User: A tyrosine juts from a strand of zebrafish NUDT18, an 8-oxo-dGDP phosphatase, and an 81-residue minibinder is modelled against it.

The target sequence is: MDSQSSILEENLEKILRGEGLEFDSVAEQVDPVTLRKNVCYIVGAVIFNSKEEVLMVQEAKRECYGRWYLPAGRMEECESILEALQREVREEAGIDCQPITLLLVQEQGPRWVRFIFLAEETGGSLKTTAEADDESLQAHWWDRKSPLPLRAHDILSLIDAGLKYRRNPWFPVTQPVDFPCHVVCQRLFLTFISSRADADDRLWLLMSNNNTSHHPRLPIVVSFRTYISKAVSKLIEDCMPSSYISVHIRGILGVQHNGRIPGKTDGICFNTLVLLENTEEGAEIGSPPSLETDCYRWQEVTNQGLKAKIIERIKDGSVLPFQSL

The starting binder is: SEKVMITIIVEGSPEEIREFLKRVEEIAQGLPLWTVVTLEGNRVFIEIRGDPEEVKKLAEEILRIARELGLKVEVEIEVEK

Computed backbone of the complex, before any changes:
Amino acid sequence: MDSQSSILEENLEKILRGEGLEFDSVAEQVDPVTLRKNVCYIVGAVIFNSKEEVLMVQEAKRECYGRWYLPAGRMEECESILEALQREVREEAGIDCQPITLLLVQEQGPRWVRFIFLAEETGGSLKTTAEADDESLQAHWWDRKSPLPLRAHDILSLIDAGLKYRRNPWFPVTQPVDFPCHVVCQRLFLTFISSRADADDRLWLLMSNNNTSHHPRLPIVVSFRTYISKAVSKLIEDCMPSSYISVHIRGILGVQHNGRIPGKTDGICFNTLVLLENTEEGAEIGSPPSLETDCYRWQEVTNQGLKAKIIERIKDGSVLPFQSL
Amino acid sequence: SEKVMITIIVEGSPEEIREFLKRVEEIAQGLPLWTVVTLEGNRVFIEIRGDPEEVKKLAEEILRIARELGLKVEVEIEVEK
Repeated sequence: MDSQSSILEENLEKILRGEGLEFDSVAEQVDPVTLRKNVCYIVGAVIFNSKEEVLMVQEAKRECYGRWYLPAGRMEECESILEALQREVREEAGIDCQPITLLLVQEQGPRWVRFIFLAEETGGSLKTTAEADDESLQAHWWDRKSPLPLRAHDILSLIDAGLKYRRNPWFPVTQPVDFPCHVVCQRLFLTFISSRADADDRLWLLMSNNNTSHHPRLPIVVSFRTYISKAVSKLIEDCMPSSYISVHIRGILGVQHNGRIPGKTDGICFNTLVLLENTEEGAEIGSPPSLETDCYRWQEVTNQGLKAKIIERIKDGSVLPFQSL
Repeated sequence: SEKVMITIIVEGSPEEIREFLKRVEEIAQGLPLWTVVTLEGNRVFIEIRGDPEEVKKLAEEILRIARELGLKVEVEIEVEK
């Protein structure tokens, strides 16, 4: 086995397991993002007690005073995503928590990202009205049935996602991993599947041809827009001349962030699973789309175990979902 | 020559989206236009770039299909220099 092929396969396995990879340098022209200057990251928690009641906090902010919401807030400098979650839940609700998994990643311009977690209570005690402060007035376990004046109804679907995941997880536990990144970007698992009526499927990945690298890498696209779909379509536009291409953004395999050095490691790398679909019905699907550049190439995945894992994630949709707002 | 990009954004049920995409593919495949269809949850982004008259004709057909299926629709237009 070629040593470069073995390294690639190990890296792909790491990404599929949500372990991430050290982030390579991008072109010198890309300026680092800076938390609270040109990016804003929000964390939010869905936490249930043994009665399946959900943890809610009563807002102290003037605009939504007295209304109820999930524990949520902005990330601060030098925090990891998980540290920010635990801090916000403690400050607003008085509860210690252990994150279980991301449930959803949401995005909205300009450079706004929200991380919703399923978490479990591990200690502390509910904040009472006697402890009211600028963070919150109090915390309450909500039975999800009694009338409660909500700040916004967007959280209802988040709570439902948390219940569904607890009862029947449909994607592997996915938590942010501690790797520095200086920009908001995506590492693309961009796939094409070729099918024949009487043969096993064949799987290709789009790989970067970096002349300065000794091993192949997955493409990295820097997000100049707030939507994941736009960054993927821009890459397709740059390298694929086909008149019609169908793209399925399946979801997120992992999230990489560090946050330790303000203005240098405030970025996030999303490892994104994408399927290019051949829409020709009933015919054998041939090779992947032609490329008009030498910056990329198609690499067939010949390791049967790895191929099976990737195809399963694609077909079952067993990935962390994302939502553009 | 001047080109345009049109982005059509539709939203609907999974069943409605499946039918919509089938019909869009039938009319868009093989045309001398750049077309990318991107699925993101319950939303579909259709990006069409090319000659203004050809882009307009395809976009009108796609919008007609979306209307027939009762889908929610938004359109964005960019002119490229």

How do they meet?

Expert: That tyrosine, target Y244, lies against binder E25 and A28 in helix 1 and T35 and V37 in strand 2. Strand 2 pairs backbone to backbone with target residues S243 to I249, while strand 3 forms salt bridges to target K230 and E237. Every structure and every effect on binding here is a computed judgment, not a measurement. Each mutant is compared with the template, meaning the best design so far.

User: If the Q29→Y mutant were built, would it beat the starting template at binding?

Expert: Probably not; it is predicted to fall far short. Binder Q29, in the loop after helix 1, only grazes target Y244 and T279. With tyrosine there, the binder cannot be placed reliably. A bulky ring may suit this loop poorly.

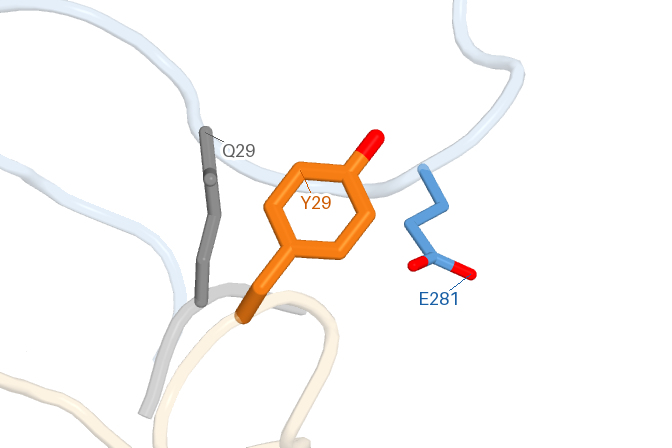
Q29→Y is shown near target E281, the old binder overlaid on the new pose, with the old side chain gray, the new one orange and target residues blue. Here and below, any dashes link polar atoms that lie close in one sampled model; the text counts only contacts that most of the models share.

User: Where does L39→T stand relative to the template?

Expert: Behind it, by prediction. Binder L39, in strand 2, makes backbone hydrogen bonds with target V247 and I249 and leans on H248. The mutant's placement is uncertain. Threonine keeps the same backbone groups, so its shorter, more polar side chain may be the problem, covering H248 less well.

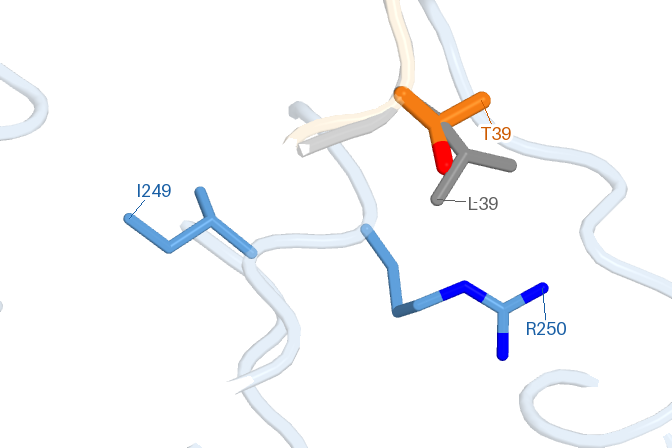
L39→T is shown with target I249 and R250, the old binder overlaid on the new pose.

User: Does Q29→L undermine what the template already does well?

Expert: Yes, predicted binding suffers badly. Glutamine's light touch on target Y244 and T279 gives way to a complex with no dependable arrangement. Together with the tyrosine result, this suggests that the position disfavors hydrophobic side chains.

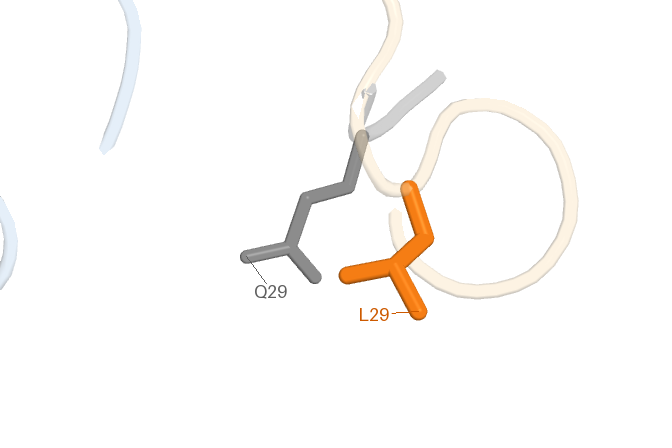
Q29→L is shown with the old binder overlaid on the new pose and no target residue near enough to draw.

User: Would a Q29→K mutant outdo the template?

Expert: Most likely, yes, by a large predicted margin, and it becomes the template. Lysine brushes target Y244 and T279 just as glutamine does, so the contacts do not explain the gain. One possibility is that its flexible, positive side chain suits the nearby acidic loop holding target E280 and E281, an attraction that tyrosine and leucine cannot offer.

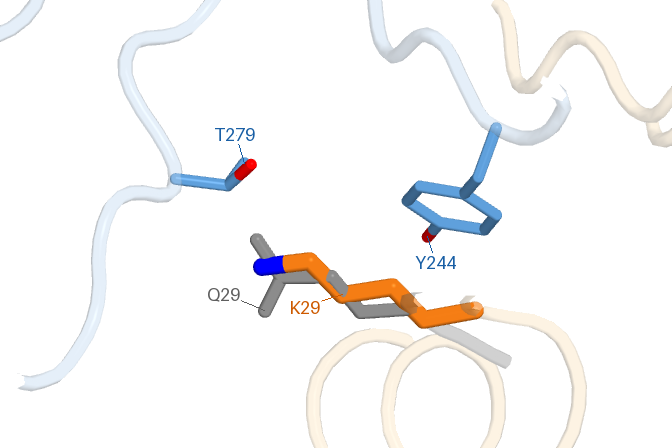
Q29→K is shown with target Y244 and T279.

User: How does W34→R with T35→L compare with this template?

Expert: They are predicted to be about level, so neither replacement is kept. In binder strand 2, W34 rests on target E237, whereas arginine hydrogen-bonds to the backbone of target E237, M240 and S242 and touches P241. L35 preserves threonine's backbone pairing with target S243 and I245 and its contact with Y244. Elsewhere, binder V36 gains target E237, but A28 loses target Y244 and T38 loses target V247. The gains and losses may cancel.

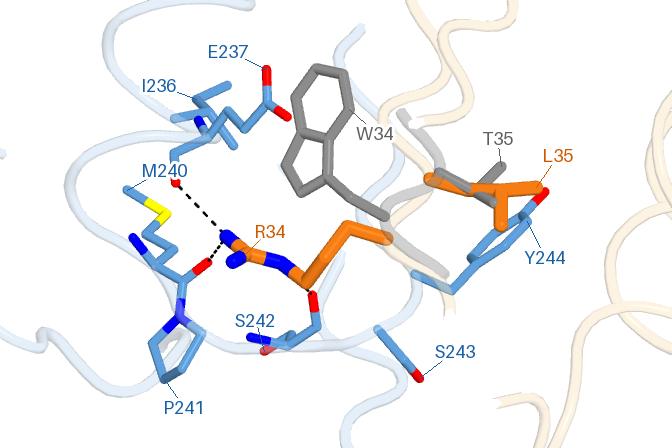
W34→R and T35→L are shown with target I236, E237 and M240 through Y244.

User: Does T38→F with R49→N undercut the template?

Expert: Yes, it is expected to bind far worse. In the template, binder T38 nestles against target V247 and I249, and R49, in strand 3, forms a salt bridge with target E237. The mutant has no trustworthy pose. Phenylalanine may crowd the paired strands, and asparagine gives up the charge, but the two effects cannot be separated.

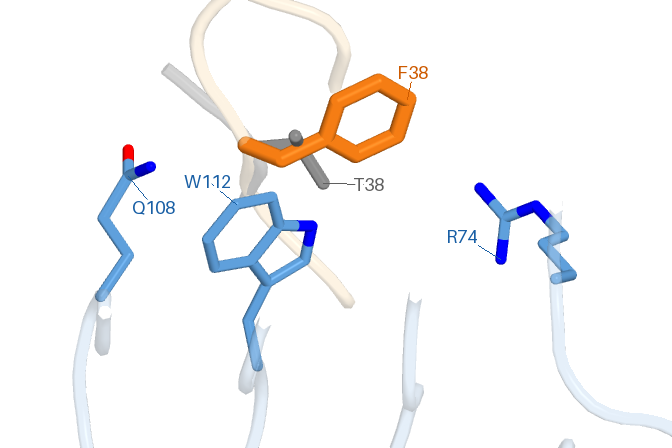
T38→F is shown with target R74, Q108 and W112, the old binder overlaid on the new pose.

User: Supposing R43→K were made, would it bind better than the template?

Expert: Probably not; it is predicted to fall short. Binder R43, in strand 3, lies against target L325, while lysine finds no lasting partner. The binder also shifts: its E25 moves from target Y244 to H248, near the like-charged E277. Binder G30 gains a backbone bond to target T279, but A28 leaves target Y244 and T35 loses its bond to target S243. Positive charge alone seems insufficient at position 43.

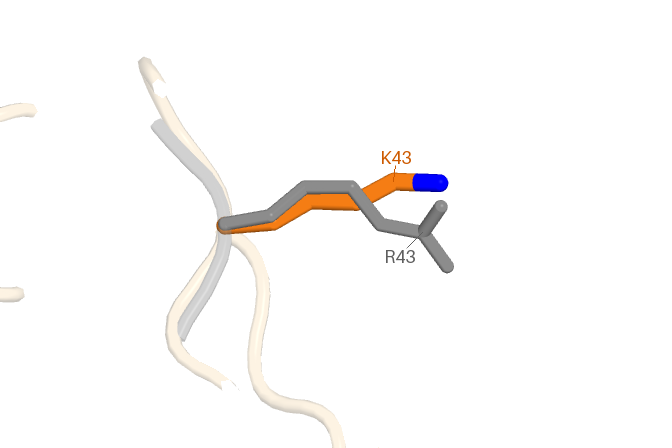
R43→K is shown with the old binder overlaid on the new pose and no target residue within drawing range.

User: Where does T35→Q with E40→Y rank against the template?

Expert: Far behind it in predicted binding. Binder T35 pairs with the target strand and touches Y244. Further along strand 2, E40 hydrogen-bonds to target S229 and S324 and lies along F322 to S324, despite the negative target E107 nearby. No reliable pose emerges for the mutant. Tyrosine may disrupt that polar network, or glutamine may support the strand less well; neither is tested alone.

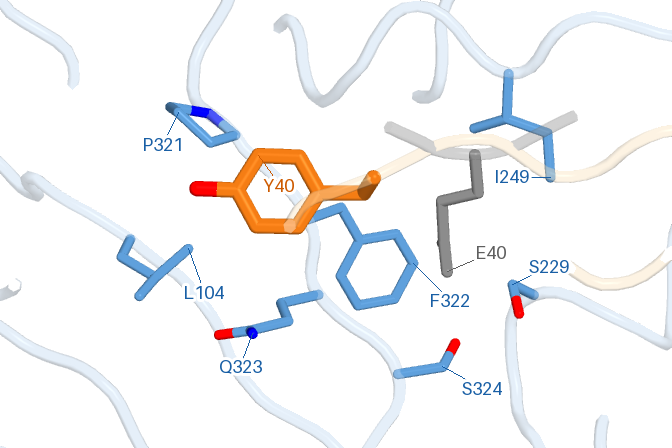
E40→Y is shown with target L104, S229, I249 and P321 through S324.

User: Does M5→R with T35→V undermine the template's strengths?

Expert: No, it is predicted to build on them slightly, and both replacements enter the template. Binder M5, in strand 1, has no consistent target contact, while arginine forms a salt bridge with target E237. Binder R49 stops packing against that glutamate but keeps its own bridge. V35 retains threonine's backbone bonds and its contact with target Y244. The added charge pair could help, as could valine's preference for strands.

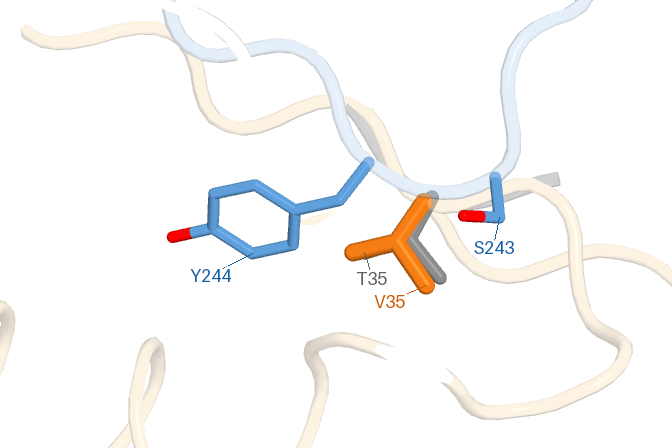
T35→V is shown with target S243 and Y244.

User: Would a mutant with F45→G and R49→S beat that template?

Expert: Probably not; the prediction leaves it far short. In binder strand 3, F45 sits against target Y227, K230 and S324, and R49 bridges to target E237. Neither glycine nor serine holds a target contact. Among other shifts, binder V36 loses target I236, and K29 trades its salt bridge with target E280 for a bond to that residue's backbone. Losing both a ring and a charge pair plausibly explains the drop, and glycine may also loosen the strand.

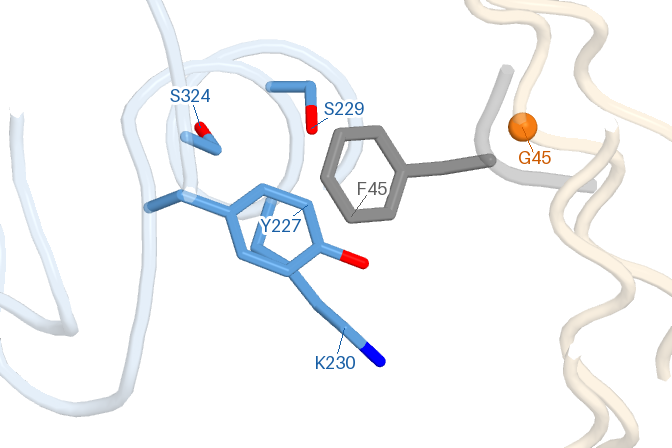
F45→G is shown with target Y227, S229, K230 and S324.

User: Where does F45→W with E74→M stand?

Expert: Behind the template, as computed. Tryptophan keeps phenylalanine's contacts with target Y227 and S324 but loses K230. Binder E74, in strand 4, skims target Y227, and methionine makes no steady contact. Binder V36 and V37 also lose target I236 and S246, respectively, and K29 loses its bridge to target E280 while gaining contact with E281. The larger ring may fit less well, though methionine could share the blame.

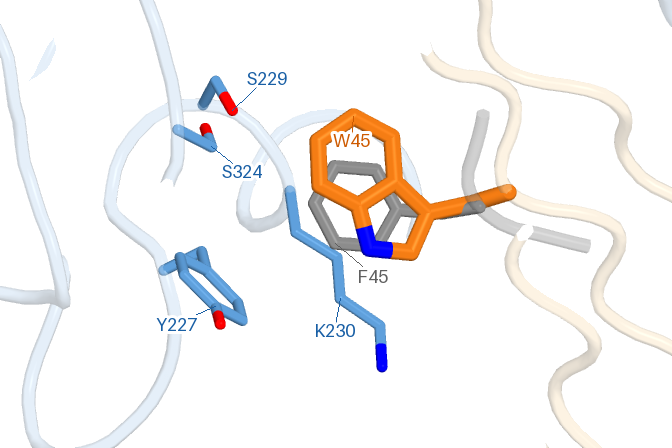
F45→W is shown with target Y227, S229, K230 and S324.

User: Does V36→E with E74→Y erode what the template does well?

Expert: Yes, the predicted loss is large. In the template, binder V36 in strand 2 meets target I236, and E74 only brushes target Y227. The mutant cannot be docked with confidence. A charge beside a hydrophobic isoleucine is a plausible cost, but the tyrosine's part is unknown.

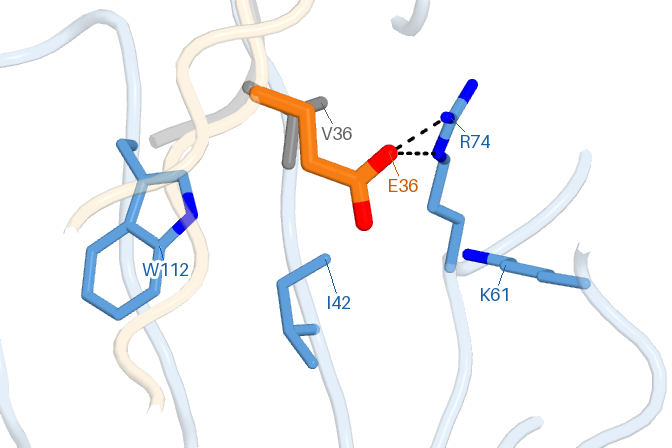
V36→E is shown with target I42, K61, R74 and W112, the old binder overlaid on the new pose.

User: If T38→I and F45→Y were combined, would the mutant beat the template?

Expert: Most likely, yes; it is predicted to bind better and becomes the template. Binder I38 keeps threonine's contacts with target V247 and I249 and also reaches K230 and S233 on the target helix. Y45 still rests on target Y227 and K230 and now hydrogen-bonds to S324. Binder E40 loses some packing, and K29 gains target T279 while losing its bridge to E280. Isoleucine may fill the space between strand and helix while tyrosine adds a polar anchor, but neither earns the credit alone.

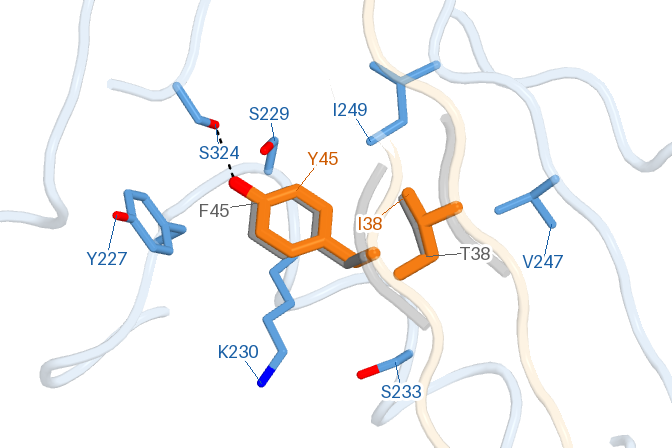
T38→I and F45→Y are shown with target Y227, S229, K230, S233, V247, I249 and S324.

User: Where does R43→N with Y45→F fall relative to the template?

Expert: About level in predicted binding, so the template stays. Binder R43 hydrogen-bonds to target Y227 and touches S324 and L325, whereas asparagine bonds to the backbone of S324. F45 keeps the ring contacts but loses the hydrogen bond. Binder T7 gains a hydrogen bond to target K230 as E47 loses its salt bridge there. Asparagine, unlike lysine earlier, finds a partner, which may be why it is tolerated. The tyrosine hydroxyl looks dispensable in this pairing.

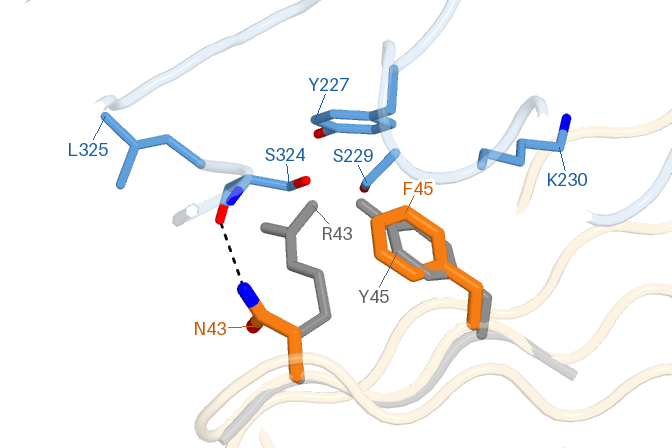
R43→N and Y45→F are shown with target Y227, S229, K230, S324 and L325.

User: Which design is best overall?

Expert: The one carrying M5→R, Q29→K, T35→V, T38→I and F45→Y. It is predicted to bind far better than the start, with a confidently modelled interface.

Its sequence is: SEKVRITIIVEGSPEEIREFLKRVEEIAKGLPLWVVVILEGNRVYIEIRGDPEEVKKLAEEILRIARELGLKVEVEIEVEK

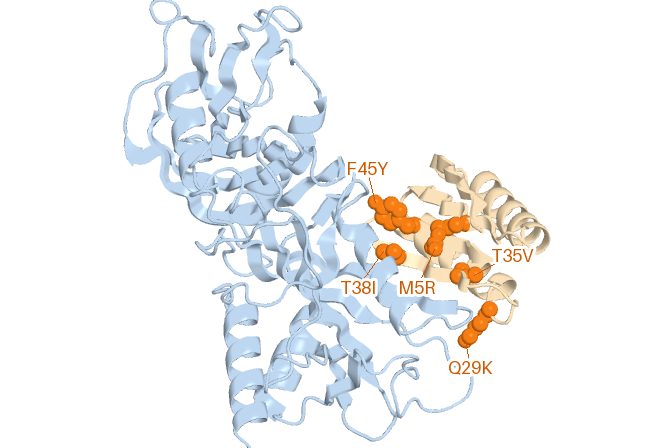
The final complex is shown with the target pale blue, the binder pale orange and side chains that differ from the start as orange spheres.

User: What does this target want from a binder?

Expert: The predictions favor a strand whose positions 35, 37 and 39 pair with the backbone of target S243 to I249. Its side chains are best kept compact and hydrophobic: valines at 35 to 37 against target Y244 and I236, isoleucine at 38, and leucine at 39 against target H248.

Around that strand, they favor lysine at 29 beside the target's acidic loop, arginines at 5 and 49 for target E237, and phenylalanine or tyrosine at 45 against target Y227 and K230. The best design also keeps binder E40 bonded to target S229 and S324, R43 to target Y227, and E47 to target K230.

They disfavor tyrosine or leucine at 29, threonine at 39 and lysine at 43. With less certainty, because these appear only in paired replacements, they also argue against glutamate at 36, aromatic rings at 38 or 40, glycine or tryptophan at 45, and removing the charge at 49.